# Design review: a nanobody against Bacillus FliT

The target is the Bacillus flagellar protein FliT.

Target sequence: MDRLNHLLQLTESLIKLTKTSIKNEREHQIEQMDKLLAERDVNIKHLKPPYSPEEIEKGRVLVQLDQQLRKQLEAFKMEIKKDIIQLKVTKQSTQKYVSPYEQQSMDGMFYDKRK

Starting nanobody, numbered sequentially along the chain: QVQLVESGGGLVQPGGSLRLSCAASGFTFIIATMYWVRQAPGKGPEWLSHMKGFNGDTKYTDSVKGRFTISRDNAKNTLYLQMNSLKPDDTAVYYCVATTLSDPSNKYWGQGTQVTVSS

Modelled complex:
């Protein structure tokens, strides 16, 4: 019902999810993060004037939480990059292909040059 | 498509005032961090001021603090820069810039509006 409350919930869930280290469930964690980010994006696009004073206040909290989330997403992205590099070093076989989907998923979620 | 269209520039005498406007479309305005940037001839861009979404925190560079005021009208999707006590050094092309939550890696730029402060 309250469009700002829903956005706050989604953002808080993302913050919690990115803090949790789930080493053996990383692919599932990434999938959940992508789902929540897509849902958040849809709800952001539905924001239309007019806005109540209460919505303005909640929106300021949302902006602060988003700043925190961005830092955590960048840290998560760096951890994934480290794991990809280590995987290449550890594998001495001729696996030449680094998954383009790792880059695409990161581009869709983390890559700051993507439009 | 994201569009930012600046207006309100022109020729003004030193000590005068101008109000710049930036009409925004193609993104959710209320949530965006909005910026004013200027570029004088032969110089790099100078970030002057910003306002976070939902009329949040504002910040000004020292050279304009106390003279320029950033504001926004979320119902009209419009950003403003009130410029008072204008000096010849304020002569530049002024740009409106936006960064959104959904695509924070990209900054969207307007076409710019010329402000000339001269006798």
């Amino acid at each position: 019902m309250d469009r700002l409350n829903h956005l706050l919930q989604l953002t808080e869930s993302l913050i919690k999810l990115t803090k949790t280290s789930i080493k053996n469930e990383r692919e599932h964690q990434i999938e959940q993060m992508d789902k929540l980010l897509a849902e958040r994006d849809v709800n952001i696009k539905h924001l239309k004037p007019p806005y109540s004073p209460e919505e303005i206040e909640k929106g300021r909290v949302l902006v602060q939480l988003d700043q925190q989330l961005r830092k955590q997403l960048e840290a998560f992205k760096m951890e994934i990059k480290k794991d990809i590099i280590q995987l290449k070093v550890t594998k001495q076989s001729t696996q030449k292909y680094v998954s383009p989907y790792e880059q695409q998923s990161m581009d869709g979620m983390f890559y700051d040059k993507r439009k | 498509q994201v569009q930012l269209v600046e207006s309100g520039g022109g020729l003004v005498q030193p000590g005068g005032s101008l109000r710049l406007s930036c009409a925004a479309s193609g993104f959710t305005f209320i949530i965006a961090t909005m910026y004013w940037v200027r570029q004088a001839p032969g110089k790099g861009p100078e970030w002057l001021s910003h306002m976070k979404g939902f009329n949040g925190d504002t910040k000004y560079t020292d050279s304009v603090k106390g003279r320029f005021t950033i504001s926004r009208d979320n119902a009209k999707n419009t950003l403003y820069l009130q410029m008072n006590s204008l000096k010849p050094d304020d002569t530049a092309v002024y740009y409106c810039v936006a960064t959104t939550l959904s695509d924070p890696s990209n900054k969207y730029w307007g076409q710019g509006t010329q402000v000339t402060v001269s006798s």

All structures and changes in binding described here come from computation, not measurement.

## Round 1: p.Phe54Ser/p.Thr100Asp

In the binder's CDR2, Phe54 rests against target Leu4, Ile56, Gly59, Arg60 and Val63, and its backbone hydrogen-bonds to Arg60. Thr100, in CDR3, only grazes target Arg70.

Predicted affinity falls sharply, and no reliable pose emerges. Serine probably leaves the ring's largely nonpolar site empty, though the aspartate may share the blame. The starting design remains the running best.

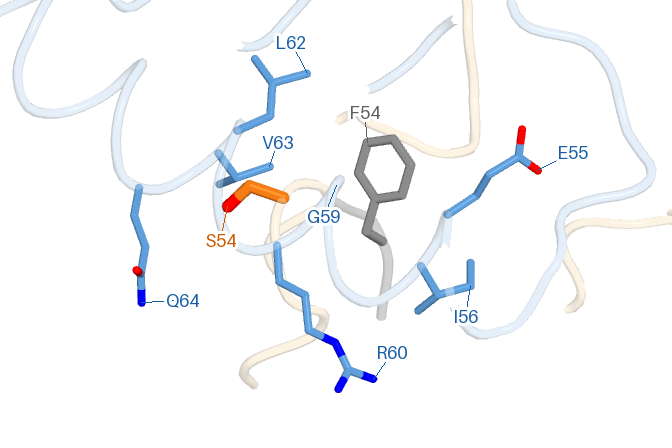
Binder p.Phe54Ser on the earlier pose near target Ile56, Arg60 and Val63, with the old side chain gray, the new one orange and target residues blue. In every panel, a dashed line is a polar contact in that particular model; the text counts only contacts that most of the models share.

## Round 2: p.Leu101Phe/p.Asn106Lys

Both swaps lie in CDR3, where Leu101 touches target Ile44 and Asp66 and Asn106 has no lasting partner.

The variant is predicted to bind more tightly and becomes the running best. Phe101 keeps leucine's contacts, reaches target Arg40 and gains a backbone hydrogen bond to target Arg70. Lys106 makes no steady contact, so the wider packing at 101 is the likelier cause, although the swaps are not tested apart.

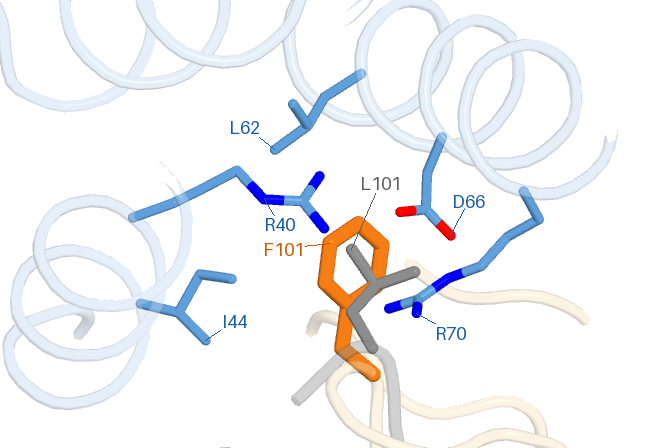
Binder p.Leu101Phe among target Arg40, Ile44, Asp66 and Arg70.

## Round 3: p.Phe54Leu

Leucine replaces the binder ring that lies against target Leu4, Ile56, Gly59 and Arg60.

The design ranks far lower and cannot be placed with confidence. Hydrophobicity alone seems insufficient here; the site probably depends on phenylalanine's particular size and shape.

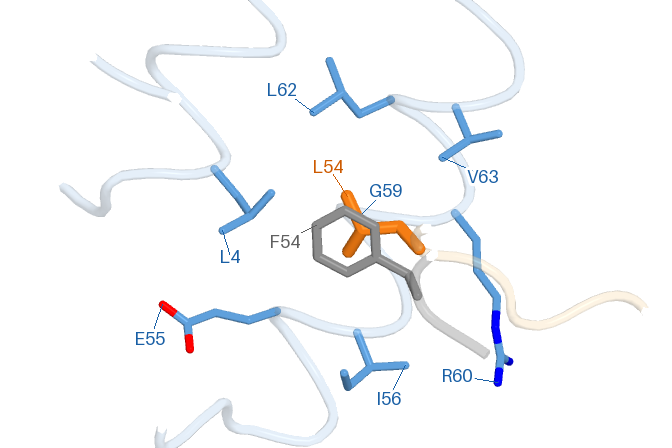
Binder p.Phe54Leu on the earlier pose, beside target Leu4, Ile56, Gly59 and Arg60.

## Round 4: p.Ser102Pro

Ser102 in CDR3 makes only glancing contact with target Asp41 and Arg70.

Proline is predicted to be tolerated, with little change, and is not kept. Its backbone hydrogen-bonds to target Arg70, while binder Phe101 loses its own bond to that residue and its packing against target Arg40. Gain and loss plausibly cancel.

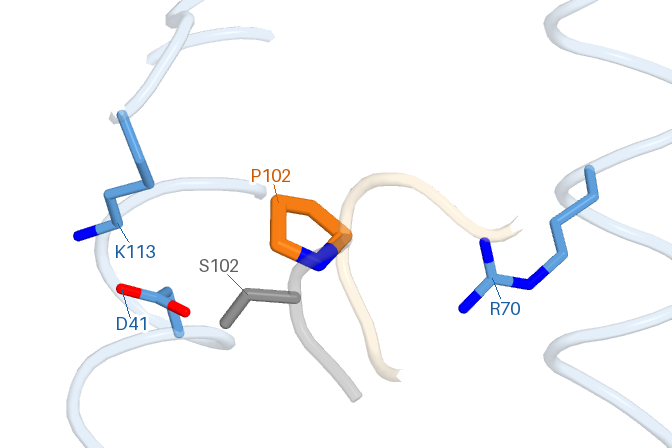
Binder p.Ser102Pro with target Asp41, Arg70 and Lys113.

## Round 5: p.Ile30Asn/p.Ser102Ala

Ile30 in CDR1 leans on target Leu47 and Tyr51, both in a loop, while binder Ser102 skims target Asp41 and Arg70.

Together the swaps are predicted to be very damaging. In a shifted pose, Asn30 hydrogen-bonds to target Tyr51 and the Leu47 backbone, and Ala102 touches target Asp41. Binder Phe54, however, loses its packing against target Ile56 and Arg60. The new polar bonds apparently cannot repay the disturbed packing.

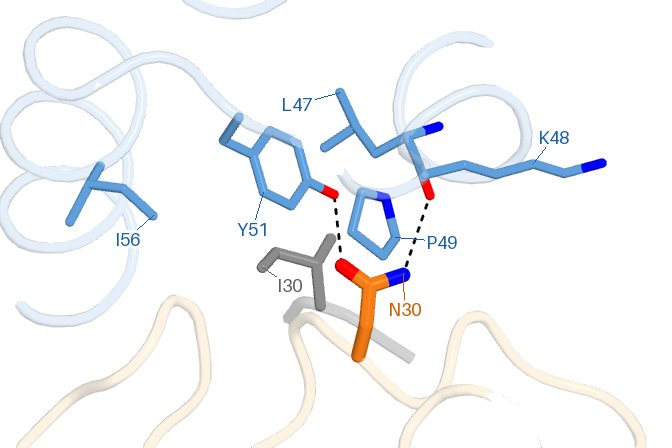
Binder p.Ile30Asn beside target Leu47, Pro49 and Tyr51.

## Round 6: p.Asp103Trp/p.Ser105Thr

In CDR3, Asp103 just brushes target Arg70, and Ser105 has no persistent contact.

Predicted affinity rises, and both swaps join the running best. Trp103 spreads across target Leu37, Arg70, Leu73 and Glu74, and Thr105 hydrogen-bonds to Arg70. As the pose shifts, binder Phe101 gains target Leu62 and Val63, while binder Asn74 and Pro104 lose their contacts. The indole probably helps by covering leucines and the aliphatic stems of charged side chains, but either swap could contribute.

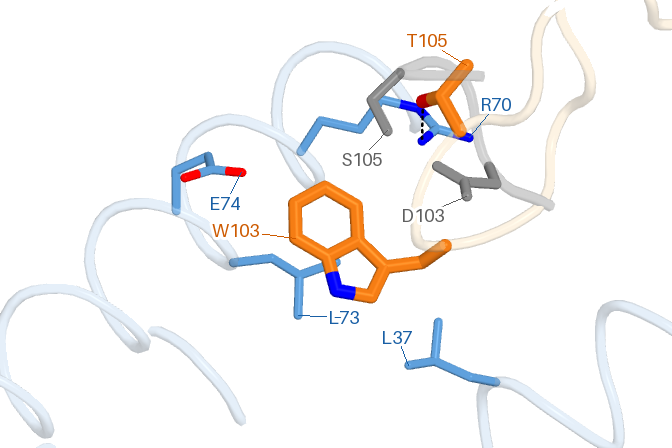
Binder p.Asp103Trp/p.Ser105Thr near target Leu37, Arg70, Leu73 and Glu74, with the old binder laid onto the new pose.

## Round 7: p.Thr28Ser

Thr28 in CDR1 hydrogen-bonds to the backbone of target Ile44 and nestles against Ile44 and Leu47.

The variant is predicted to bind much more weakly. It adopts a different pose, with Ser28 against target Arg70 and hydrogen-bonded to Glu74. Serine retains the hydroxyl, which suggests that threonine's methyl group matters, perhaps by packing while it orients the hydrogen bond.

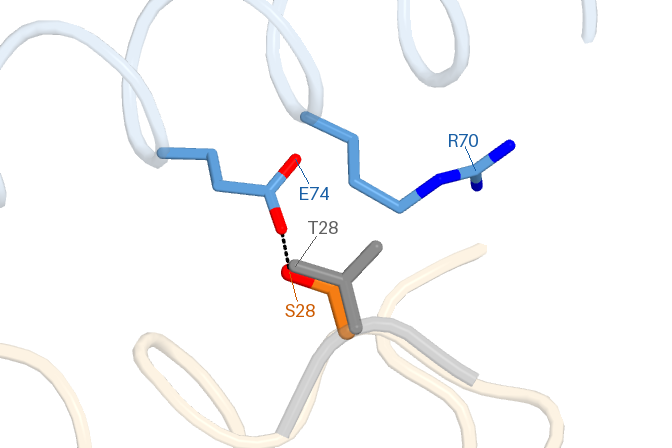
Binder p.Thr28Ser near target Arg70 and Glu74, with the old binder laid onto the new pose.

## Round 8: p.Thr28Leu/p.Trp103Asp

Binder Thr28, beside target Ile44 and Leu47, becomes leucine. Binder Trp103, covering target Leu37, Arg70, Leu73 and Glu74, reverts to aspartate.

This pair ranks far lower and yields no dependable pose. Leucine has no hydroxyl to offer the target backbone, and aspartate cannot cover a nonpolar patch, so either loss could be responsible.

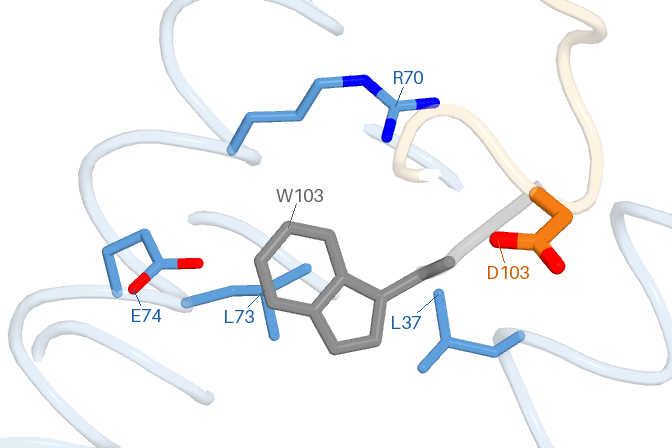
Binder p.Trp103Asp on the earlier pose, facing target Leu37, Arg70, Leu73 and Glu74.

## Round 9: p.Thr28Tyr/p.Ser102Trp

Aromatics replace binder Thr28, which meets target Ile44 and Leu47, and binder Ser102, whose backbone now hydrogen-bonds to target Arg70.

Predicted affinity falls steeply, and the binder's placement is uncertain. Tyrosine's hydroxyl probably lies too far out to reproduce threonine's bond, and tryptophan may crowd CDR3, but the effects cannot be separated.

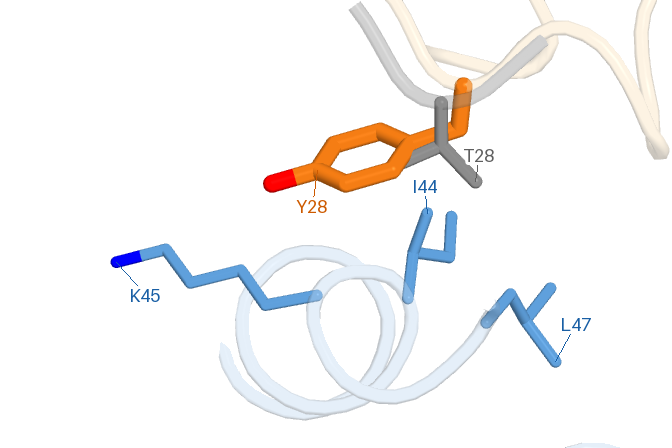
Binder p.Thr28Tyr with target Ile44, Lys45 and Leu47.

## Round 10: p.Thr105Tyr

In the running best, binder Thr105 hydrogen-bonds to target Arg70.

Tyrosine is predicted to be severely damaging. The nanobody docks differently, bringing Tyr105 against target Ile44 and Lys45. The ring may be too bulky for the original position beside Arg70.

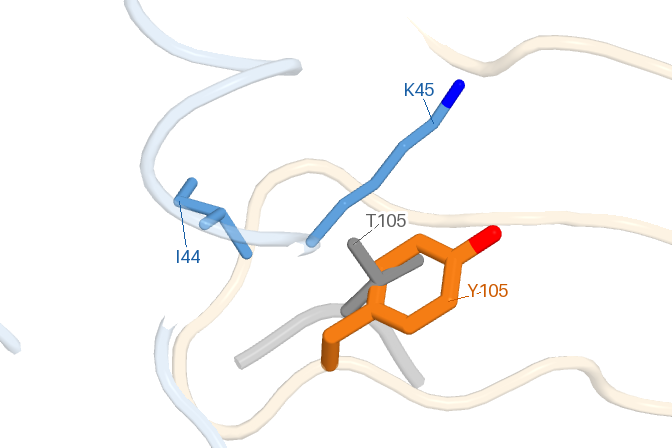
Binder p.Thr105Tyr near target Ile44 and Lys45, with the old binder laid onto the new pose.

## Round 11: p.Ile31Tyr/p.Phe101Asn

Binder Ile31, in CDR1, and Phe101 both touch target Ile44. Phe101 also contacts target Arg40, Leu62, Val63 and Asp66.

Much weaker binding is predicted. In a different pose, Tyr31 hydrogen-bonds to target Arg40 and Asp66, and Asn101 to the backbone of target Leu37. A likely cause is the loss of nonpolar cover around Ile44, to which both swaps may contribute.

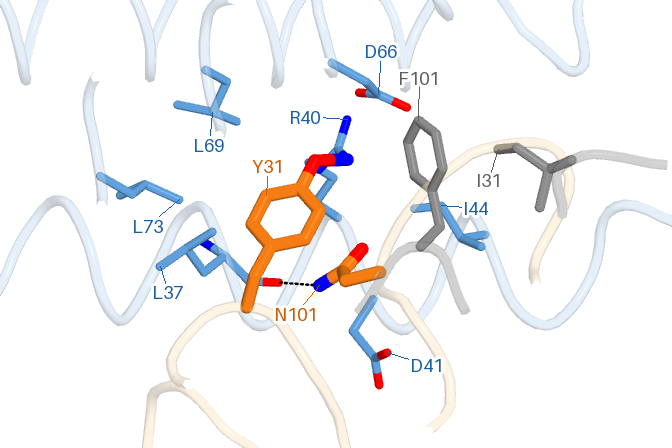
Binder p.Ile31Tyr/p.Phe101Asn among target Leu37, Arg40, Ile44 and Asp66.

## Round 12: p.Gly53Thr

Gly53 in CDR2 has only marginal contact with target Val63.

With threonine, the design ranks far lower and finds no convincing pose. The contacts do not explain this. Glycine may allow a loop shape or close approach that seats neighboring Phe54.

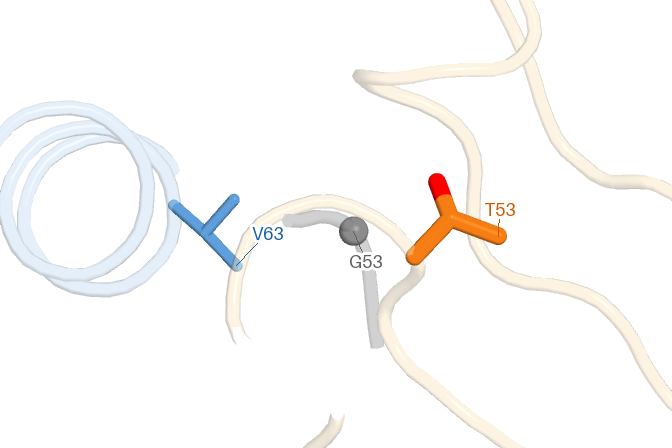
Binder p.Gly53Thr on the earlier pose, next to target Val63.

## Round 13: p.Lys52Met/p.Thr105Val

Lys52 in CDR2 lies against target Val63, and binder Thr105 hydrogen-bonds to target Arg70.

Predicted affinity holds roughly steady, and the running best stands. Met52 touches target Val63 and Gln67, while Val105 rests on Arg70. Binder Phe101 and Ser102 lose backbone hydrogen bonds to the target, and Thr100 gains one. Packing by similarly sized side chains may offset the lost polar contacts.

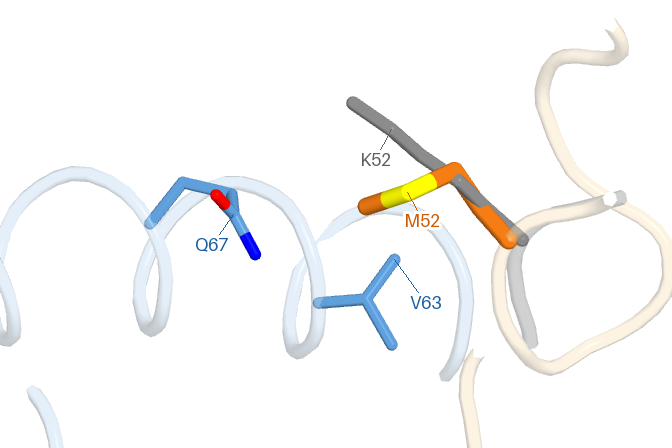
Binder p.Lys52Met with target Val63 and Gln67.

## Round 14: p.Phe54Tyr

This swap adds a hydroxyl to the binder ring seated among target Leu4, Ile56, Gly59 and Arg60.

A large fall in predicted affinity follows, with no trustworthy pose. The site probably lacks room or a polar partner for the hydroxyl. Taken with leucine's result, this suggests a close fit to phenylalanine.

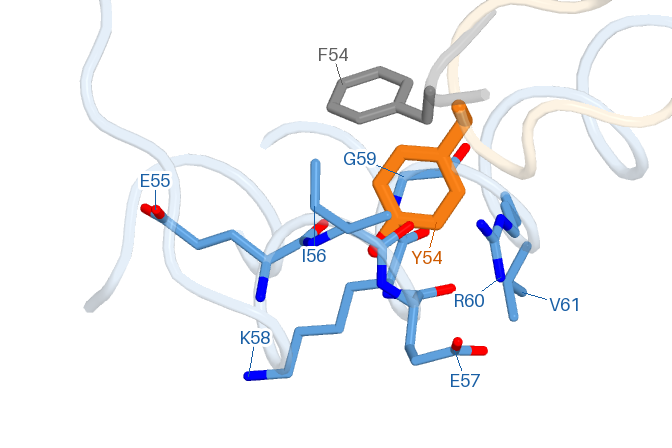
Binder p.Phe54Tyr on the earlier pose, beside target Glu55, Ile56, Gly59 and Arg60.

## Round 15: p.Thr28Ser/p.Ile30Leu

In CDR1, Thr28 engages target Ile44 and Leu47, and Ile30 touches target Leu47 and Tyr51.

The variant is predicted to bind far more weakly. The pose shifts, and neither new residue keeps a steady contact. Serine at 28 is already costly alone in round 7, so leucine's own effect remains unknown.

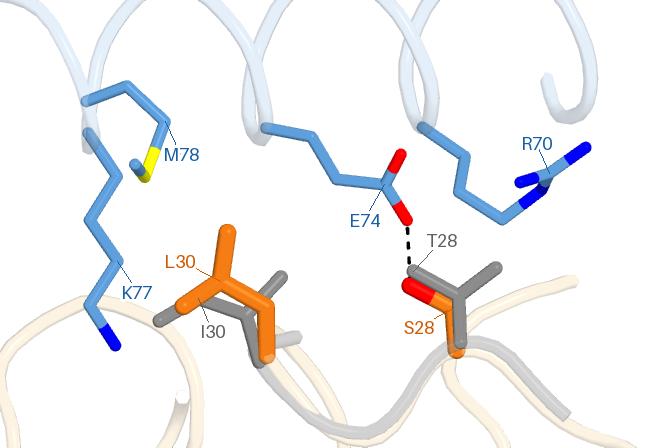
Binder p.Thr28Ser/p.Ile30Leu with target Arg70, Glu74, Lys77 and Met78, the old binder laid onto the new pose.

## Round 16: p.Phe101Met

Binder Phe101 sits among target Arg40, Ile44, Leu62, Val63 and Asp66, with backbone hydrogen bonds to Arg40 and Arg70.

Methionine is predicted to be advantageous and enters the running best. Met101 preserves those bonds and all the packing except against Arg40. The pose shifts, and binder Ile30 leaves target Leu47. No added contact explains the gain; a flexible nonpolar chain may simply fit better between the helices.

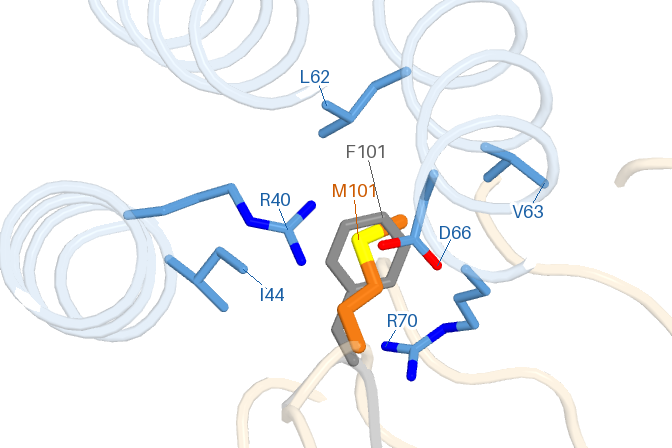
Binder p.Phe101Met among target Arg40, Ile44, Leu62, Val63, Asp66 and Arg70.

## Final design: p.Leu101Met/p.Asp103Trp/p.Ser105Thr/p.Asn106Lys

The round 16 design is the best overall. It ranks far higher than the start, and its interface is modelled with confidence.

Final sequence: QVQLVESGGGLVQPGGSLRLSCAASGFTFIIATMYWVRQAPGKGPEWLSHMKGFNGDTKYTDSVKGRFTISRDNAKNTLYLQMNSLKPDDTAVYYCVATTMSWPTKKYWGQGTQVTVSS

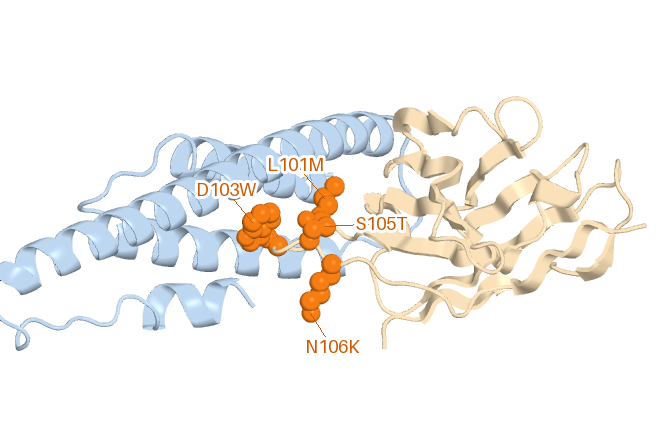
The final complex, with the target pale blue, the binder pale orange and side chains that differ from the start as orange spheres.

## What FliT wants from a binder

The predictions favor preserving CDR1 and CDR2. Binder Thr28 combines compact packing with a hydrogen bond to the target Ile44 backbone, and the binder's nonpolar Ile30 and Ile31 cover target Tyr51 and Ile44, respectively. Binder position 54 calls for phenylalanine, with glycine before it. Even conservative swaps at 28 and 54 are predicted to be very costly.

The predicted gains come from CDR3. Position 101 favors a nonpolar side chain against target Ile44, Leu62 and Val63, with methionine the best tried. Binder Trp103, covering target Leu37 and Leu73, is favored together with a small residue at 105 beside target Arg70. Binder Lys106 has no demonstrated role.

The predictions argue against a bulky ring at 105 and against trading the nonpolar packing at 30, 31, 101 or 103 for polar groups, although those trades are tested only in paired swaps.